Redesigning a minibinder against a Saprospiraceae sigma factor

The binder covered a patch of helices and loops, part greasy and part polar, on a sigma-70 family RNA polymerase sigma factor from a Saprospiraceae bacterium.

Target sequence: MKPEELEALDLLRQEFKLEFAADPDLNQIIEQLADQVAYYLEHKPDLLFSYFYRMDIDEQDVAHVLNFPQEEPVNILLAKMIFYRQVARAQTKLHYRQSPIEWDFQDDPYSS

Starting 64-residue binder: RRLSRPYVPNMSPESQLRIFVQVGLHFEYRPEDWDALGEAWELEPEDVAELKRAYEAEKARRAQ

Folding the sequences together gives this model.
Amino acid sequence: MKPEELEALDLLRQEFKLEFAADPDLNQIIEQLADQVAYYLEHKPDLLFSYFYRMDIDEQDVAHVLNFPQEEPVNILLAKMIFYRQVARAQTKLHYRQSPIEWDFQDDPYSS
Amino acid sequence: RRLSRPYVPNMSPESQLRIFVQVGLHFEYRPEDWDALGEAWELEPEDVAELKRAYEAEKARRAQ
């Protein structure tokens, strides 16, 4: 599994109760995440919508999936949106590690 | 009673209608939004009317 996918999975384990017995593939990750999405849709929808907001997931894309039937089940589509958003965030982080970013700009020099 | 197009395979109609109300509350649905949802999800007219009533009742409850 790619480093950005491993990081996305680690973050999602903290936000959702994802339990894998072995080294999962992407389909297994999406399926377990989709089961958790279905649970939150039914029992804790405010927490799920808050999560979408915190993840910067486009609210119009979420509304579209919820309001108009698609070819895939709603929980699968939302799980894909969540997972690939986390992968994109992890990929951005890896991209900036490969670029010369000055560490000293994040350490405030006048805090001494 | 069974919905023709469940959100999740085998999700009960009661659970899905309850989730529709929560979705409408989150996005602040107007009456025309409920009618459009009913058409898109092929809901019976009585289910759409129930959604509108449940939505307004829950809005009123939360405003107290």

The binder's first helix lay across target Leu41, Glu42, Phe49 and Leu66. Its N-terminal loop ran alongside target Pro73 to Asn75, and its second helix met target Asn67 to Pro69. All structures and binding changes here came from computation, and none was measured in a laboratory. Each trial swapped binder residues in the baseline, the best design up to that point.

Trial 1. Y7W, in the N-terminal loop, was predicted to weaken binding. Tryptophan kept the tyrosine's contacts with target Leu66 and Val74, including the main-chain pairing with Val74, but lost its hydrogen bond to the Leu66 backbone. A larger ring apparently could not replace a well-placed hydroxyl.

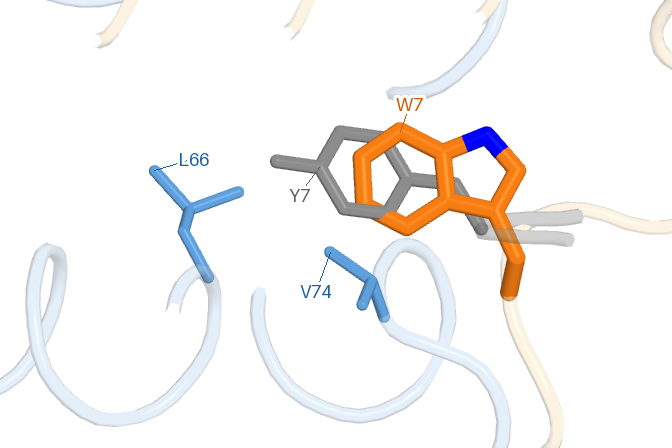
Y7W beside target Leu66 and Val74, with the old side chain in gray, the new one in orange and target residues in blue. Only one of the repeated predictions is pictured each time, with dashes for its possible hydrogen bonds; the description keeps to bonds found in a majority of the models.

Trial 2. Together, S15N and H26F in the first helix were predicted to impair binding. Asparagine preserved the serine's hydrogen bond to target Glu42. Phenylalanine still touched target Phe49 but, lacking histidine's ring nitrogens, could not hydrogen-bond to target Glu59. That loss may have mattered, although neither swap was tested alone.

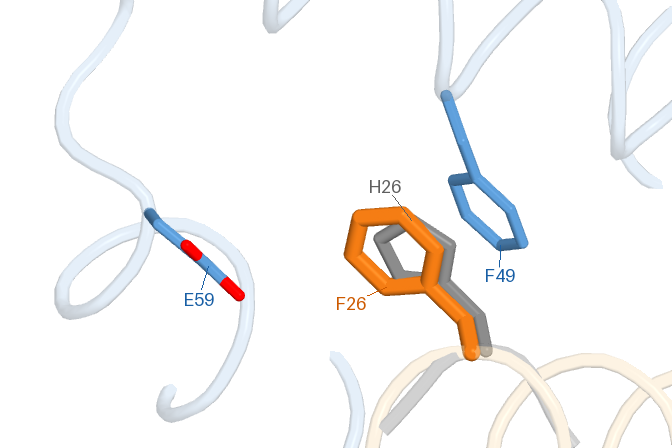
H26F with target Phe49 and Glu59.

Trial 3. I19W was predicted to weaken binding sharply. In the first helix, isoleucine had rested against target Leu41 and Glu42. Tryptophan kept Leu41, left Glu42 and reached target Phe49 and Leu66. Despite these new hydrophobic partners, the bulky ring probably fitted poorly between the helices.

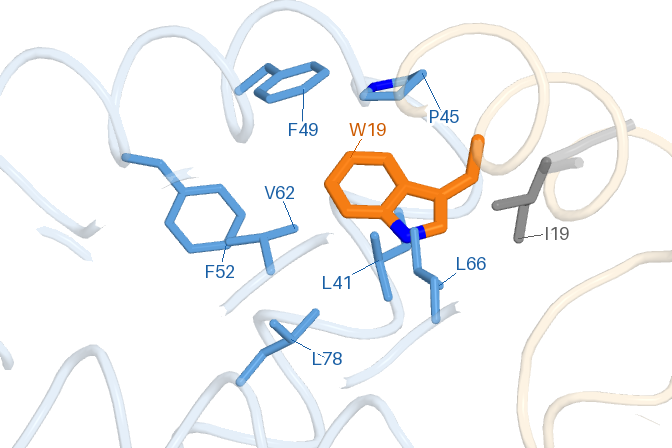
I19W among target residues including Leu41, Phe49 and Leu66.

Trial 4. The loop swap P9L was predicted to strengthen binding, and it entered the baseline. Leucine retained the contact with target Pro73, reached target Ile76 and formed a backbone hydrogen bond to target Asn75. Proline has no amide hydrogen to donate, so replacing it plausibly helped through the main chain as well as the side chain. Other contacts shifted too, with binder Met11 now meeting target Ala38.

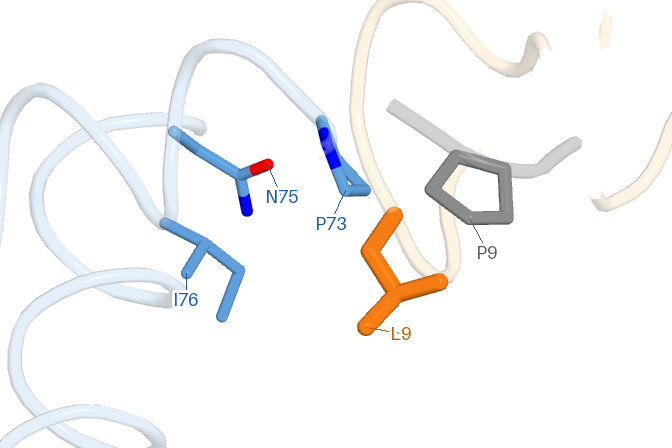
P9L with target Pro73, Asn75 and Ile76.

Trial 5. Combining Y29E with W41H was predicted to impair binding severely. In the loop after the first helix, glutamate kept the hydrogen bond to target Asn67 but lost the tyrosine's snug fit against it. In the second helix, histidine touched target Pro69 as tryptophan had. Farther away, binder Gln22 lost its hold on target Glu42 and Pro45. Shrinking both aromatic side chains may have unsettled the interface, but their effects could not be separated.

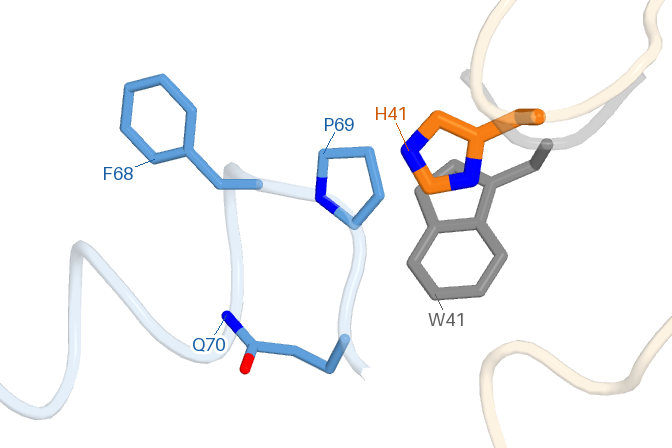
W41H near target Phe68, Pro69 and Gln70.

Trial 6. With F27L, binding was predicted to weaken. From the end of the first helix, phenylalanine had spanned target Phe49, Ala63, Leu66 and Asn67, whereas leucine reached only Ala63. Hydrophobic character alone seemed insufficient where a broad ring had bridged the surface.

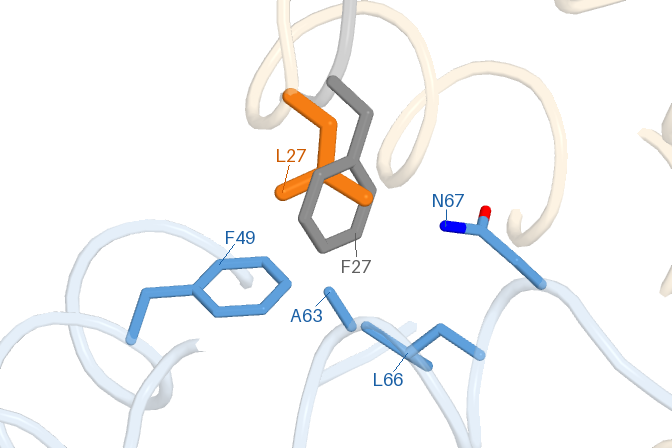
F27L with target Phe49, Ala63, Leu66 and Asn67.

Trial 7. S15A with Y29R left predicted binding essentially unchanged, and the baseline stayed. Alanine gave up the hydrogen bond to target Glu42 and only grazed that residue. Arginine maintained the hydrogen bond to target Asn67 without the tyrosine's close packing. Unless the swaps offset each other, neither the serine hydroxyl nor the tyrosine ring was indispensable.

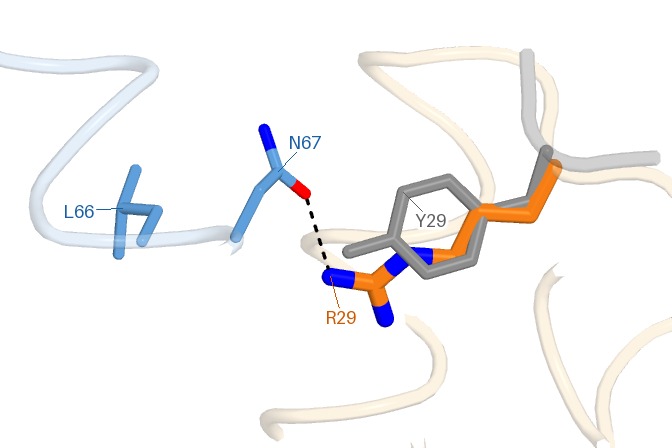
Y29R beside target Leu66 and Asn67.

Trial 8. The neighboring loop swaps V8H and L9M were predicted to weaken binding greatly. Histidine stayed against target Asn75 but lost the valine's contact with target Ala38. Methionine merely brushed Asn75, without the leucine's backbone hydrogen bond or its contacts with target Pro73 and Ile76. The loop appeared to sit less snugly, though either swap could have been responsible.

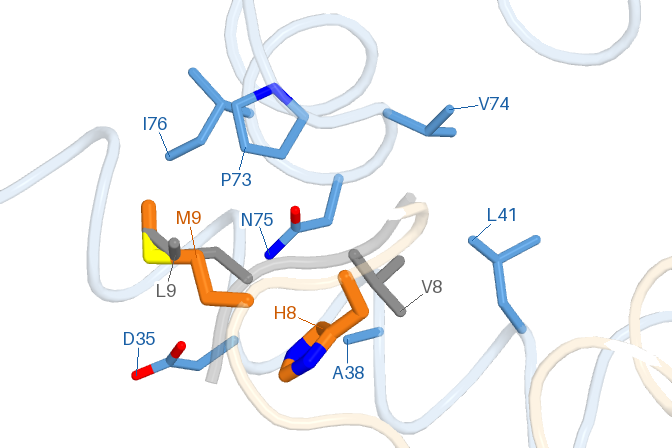
V8H and L9M near target Ala38, Pro73, Asn75 and Ile76.

Trial 9. Q22N was predicted to improve binding and was carried forward. Glutamine in the first helix had touched target Pro45 and hydrogen-bonded to the backbone of target Glu42. Asparagine did the same and also bonded to the backbone of target Leu41. Being one carbon shorter probably positioned the amide better, with less flexibility to give up on binding.

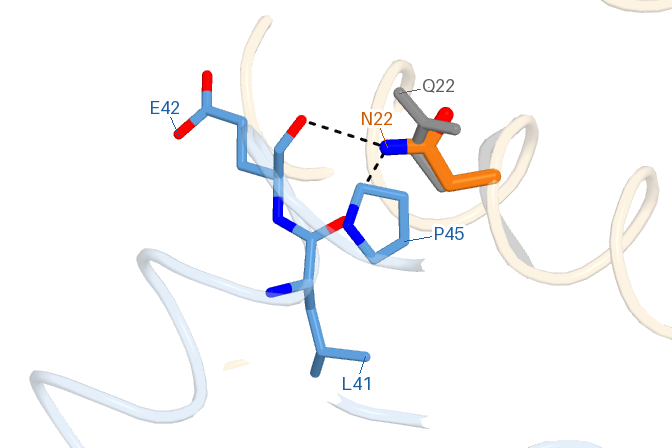
Q22N with target Leu41, Glu42 and Pro45.

Trial 10. A40R, in the second helix, made no appreciable difference to predicted binding and was set aside. Alanine had touched only target Pro69, while arginine also lay against target Phe68 and hydrogen-bonded to the backbone of target Asn67. The added contacts alone brought no evident benefit, perhaps because ordering a long side chain carries a cost.

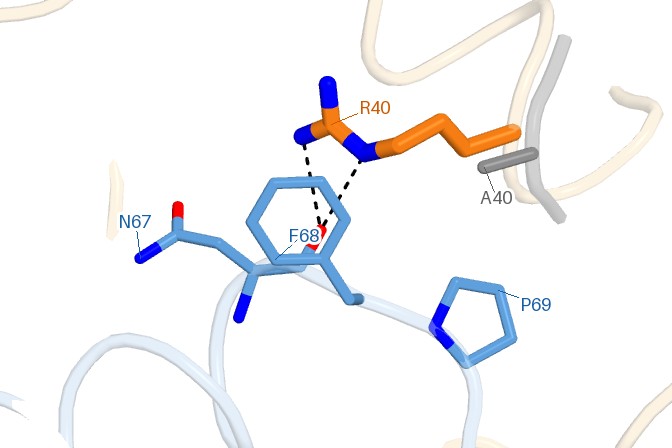
A40R with target Asn67, Phe68 and Pro69.

Trial 11. Pairing A40R with W41Y was predicted to strengthen binding, and both joined the baseline. Arginine made the same contacts as in the previous trial. Tyrosine kept the tryptophan's contacts with target Phe68 and Pro69, added target Asn67 and hydrogen-bonded to the Phe68 backbone. Because A40R alone had been neutral, the gain pointed to the tyrosine, although it may have needed the arginine beside it.

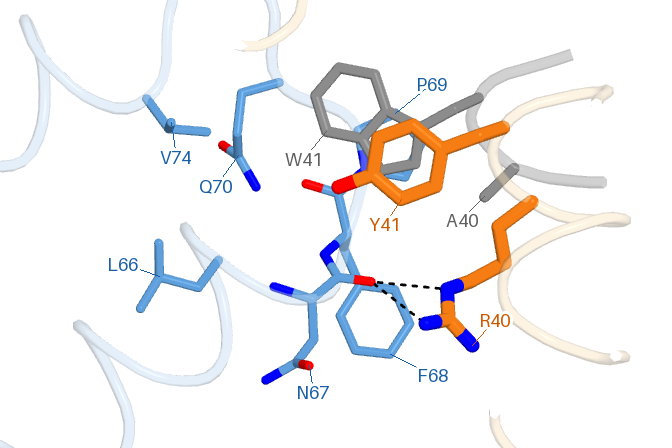
W41Y and A40R along target Asn67, Phe68 and Pro69.

Trial 12. S15Y was predicted to impair binding substantially. Tyrosine leaned against target Glu42 in place of the serine's hydrogen bond. Since alanine had been tolerated without that bond in trial 7, excess bulk was the likelier problem.

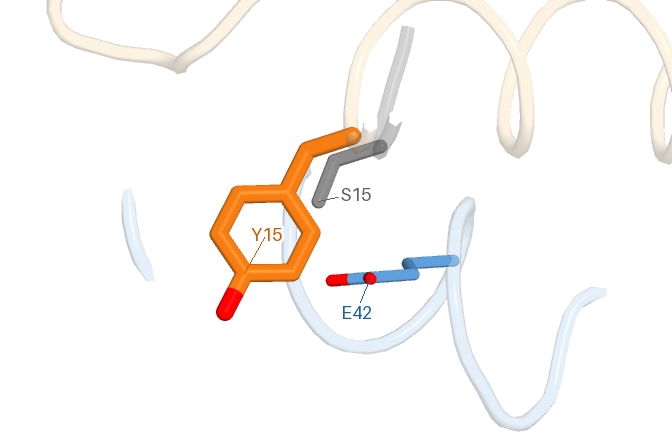
S15Y beside target Glu42.

Trial 13. At the same position, S15D was predicted to weaken binding drastically. The variant could not be placed reliably on the target, so its contacts remained uncertain. Serine had hydrogen-bonded to target Glu42, and a negatively charged aspartate there would be expected to repel the glutamate.

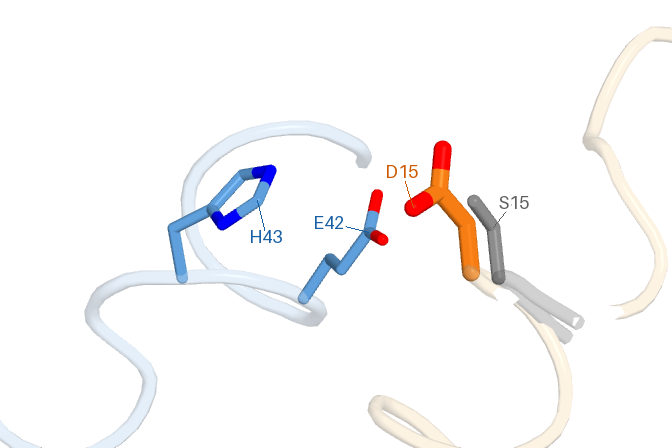
S15D laid onto the earlier design's pose, near target Glu42 and His43.

Trial 14. Predicted binding held about level with R62H, which was not adopted. Neither arginine nor histidine at this third-helix position made lasting contact with the target. Binder Phe27 picked up a contact with target Phe49, without evident benefit.

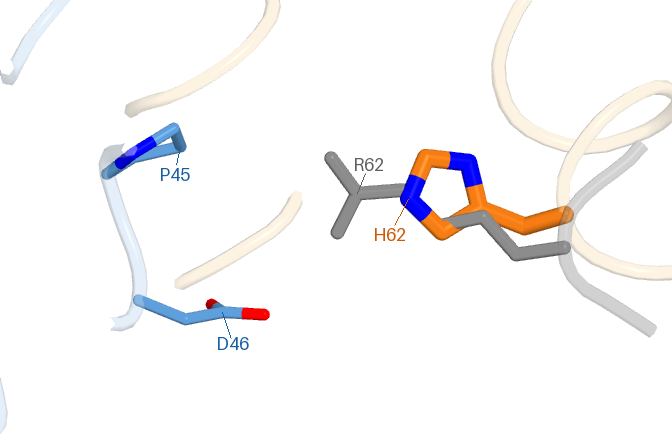
R62H with target Pro45 and Asp46.

Trial 15. I19K together with R40Q was predicted to impair binding heavily. Lysine kept the isoleucine's partners, reached target Ala38 and formed a salt bridge with target Glu42. Glutamine touched only target Pro69, losing the arginine's contacts with target Asn67 and Phe68, and binder Tyr41 lost those partners too. Either a charge beside hydrophobic target Leu41 or the loosened second helix could have outweighed the salt bridge.

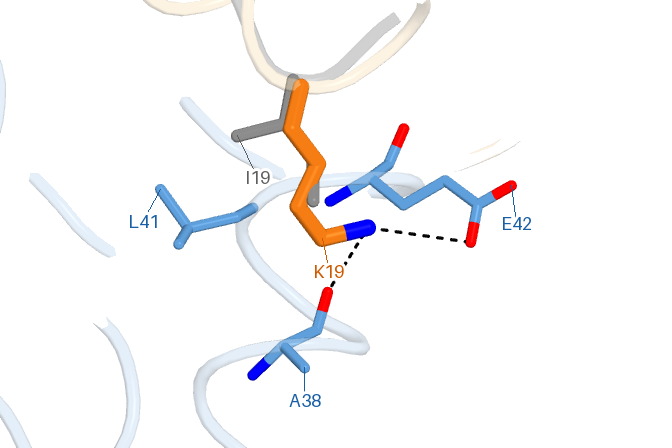
I19K with target Ala38, Leu41 and Glu42.

Trial 16. R5E was predicted to leave binding much as it was, so the baseline stood. Arginine in the N-terminal loop had formed a salt bridge with target Glu71, while glutamate found no stable partner. Such pairs often contribute little when exposed to water, which may explain why reversing the charge was tolerated.

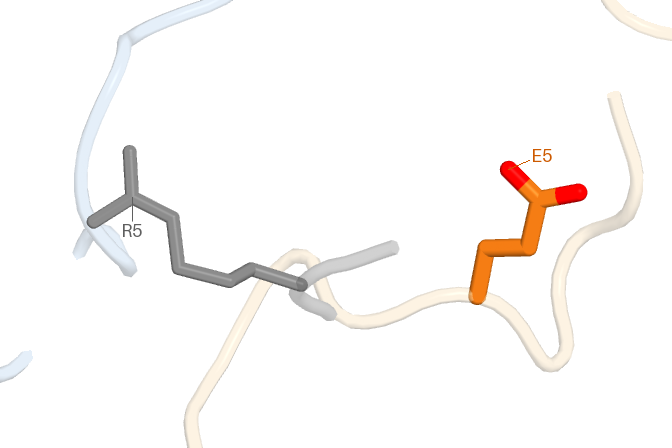
R5E, with the old binder laid onto the new pose and no target residue close enough to draw.

The best design emerged from trial 11 and carried P9L, Q22N, A40R and W41Y. It was predicted to bind far more strongly than the starting binder, with a confidently modelled interface.

Final sequence: RRLSRPYVLNMSPESQLRIFVNVGLHFEYRPEDWDALGERYELEPEDVAELKRAYEAEKARRAQ

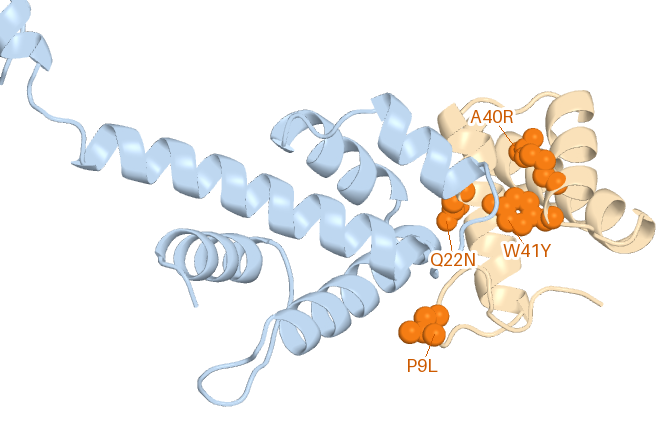
The final complex, with the target in pale blue, the binder in pale orange and the changed side chains as orange spheres.

Overall, the predictions favored well-fitted side chains combined with hydrogen bonds to the target's backbone. In the binder's loop, that meant Tyr7 bonding to target Leu66, with branched, hydrophobic Val8 and Leu9 against target Ala38, Pro73 and Asn75. In the first helix, they favored a small, uncharged residue at position 15, a compact hydrophobic one at 19, a short amide at 22 facing the backbone of target Leu41 and Glu42, and an aromatic ring at 27 over target Ala63 and Leu66. In the second helix, Arg40 and Tyr41 together suited target Asn67 to Pro69. Positions 5 and 62 tolerated the swaps tried.

The predictions argued against tryptophan at binder positions 7 and 19, leucine at 27, and bulk or negative charge at 15 opposite target Glu42. Lysine at 19 and histidine at 8 or 41 were also suspect, though each was tried only alongside another swap.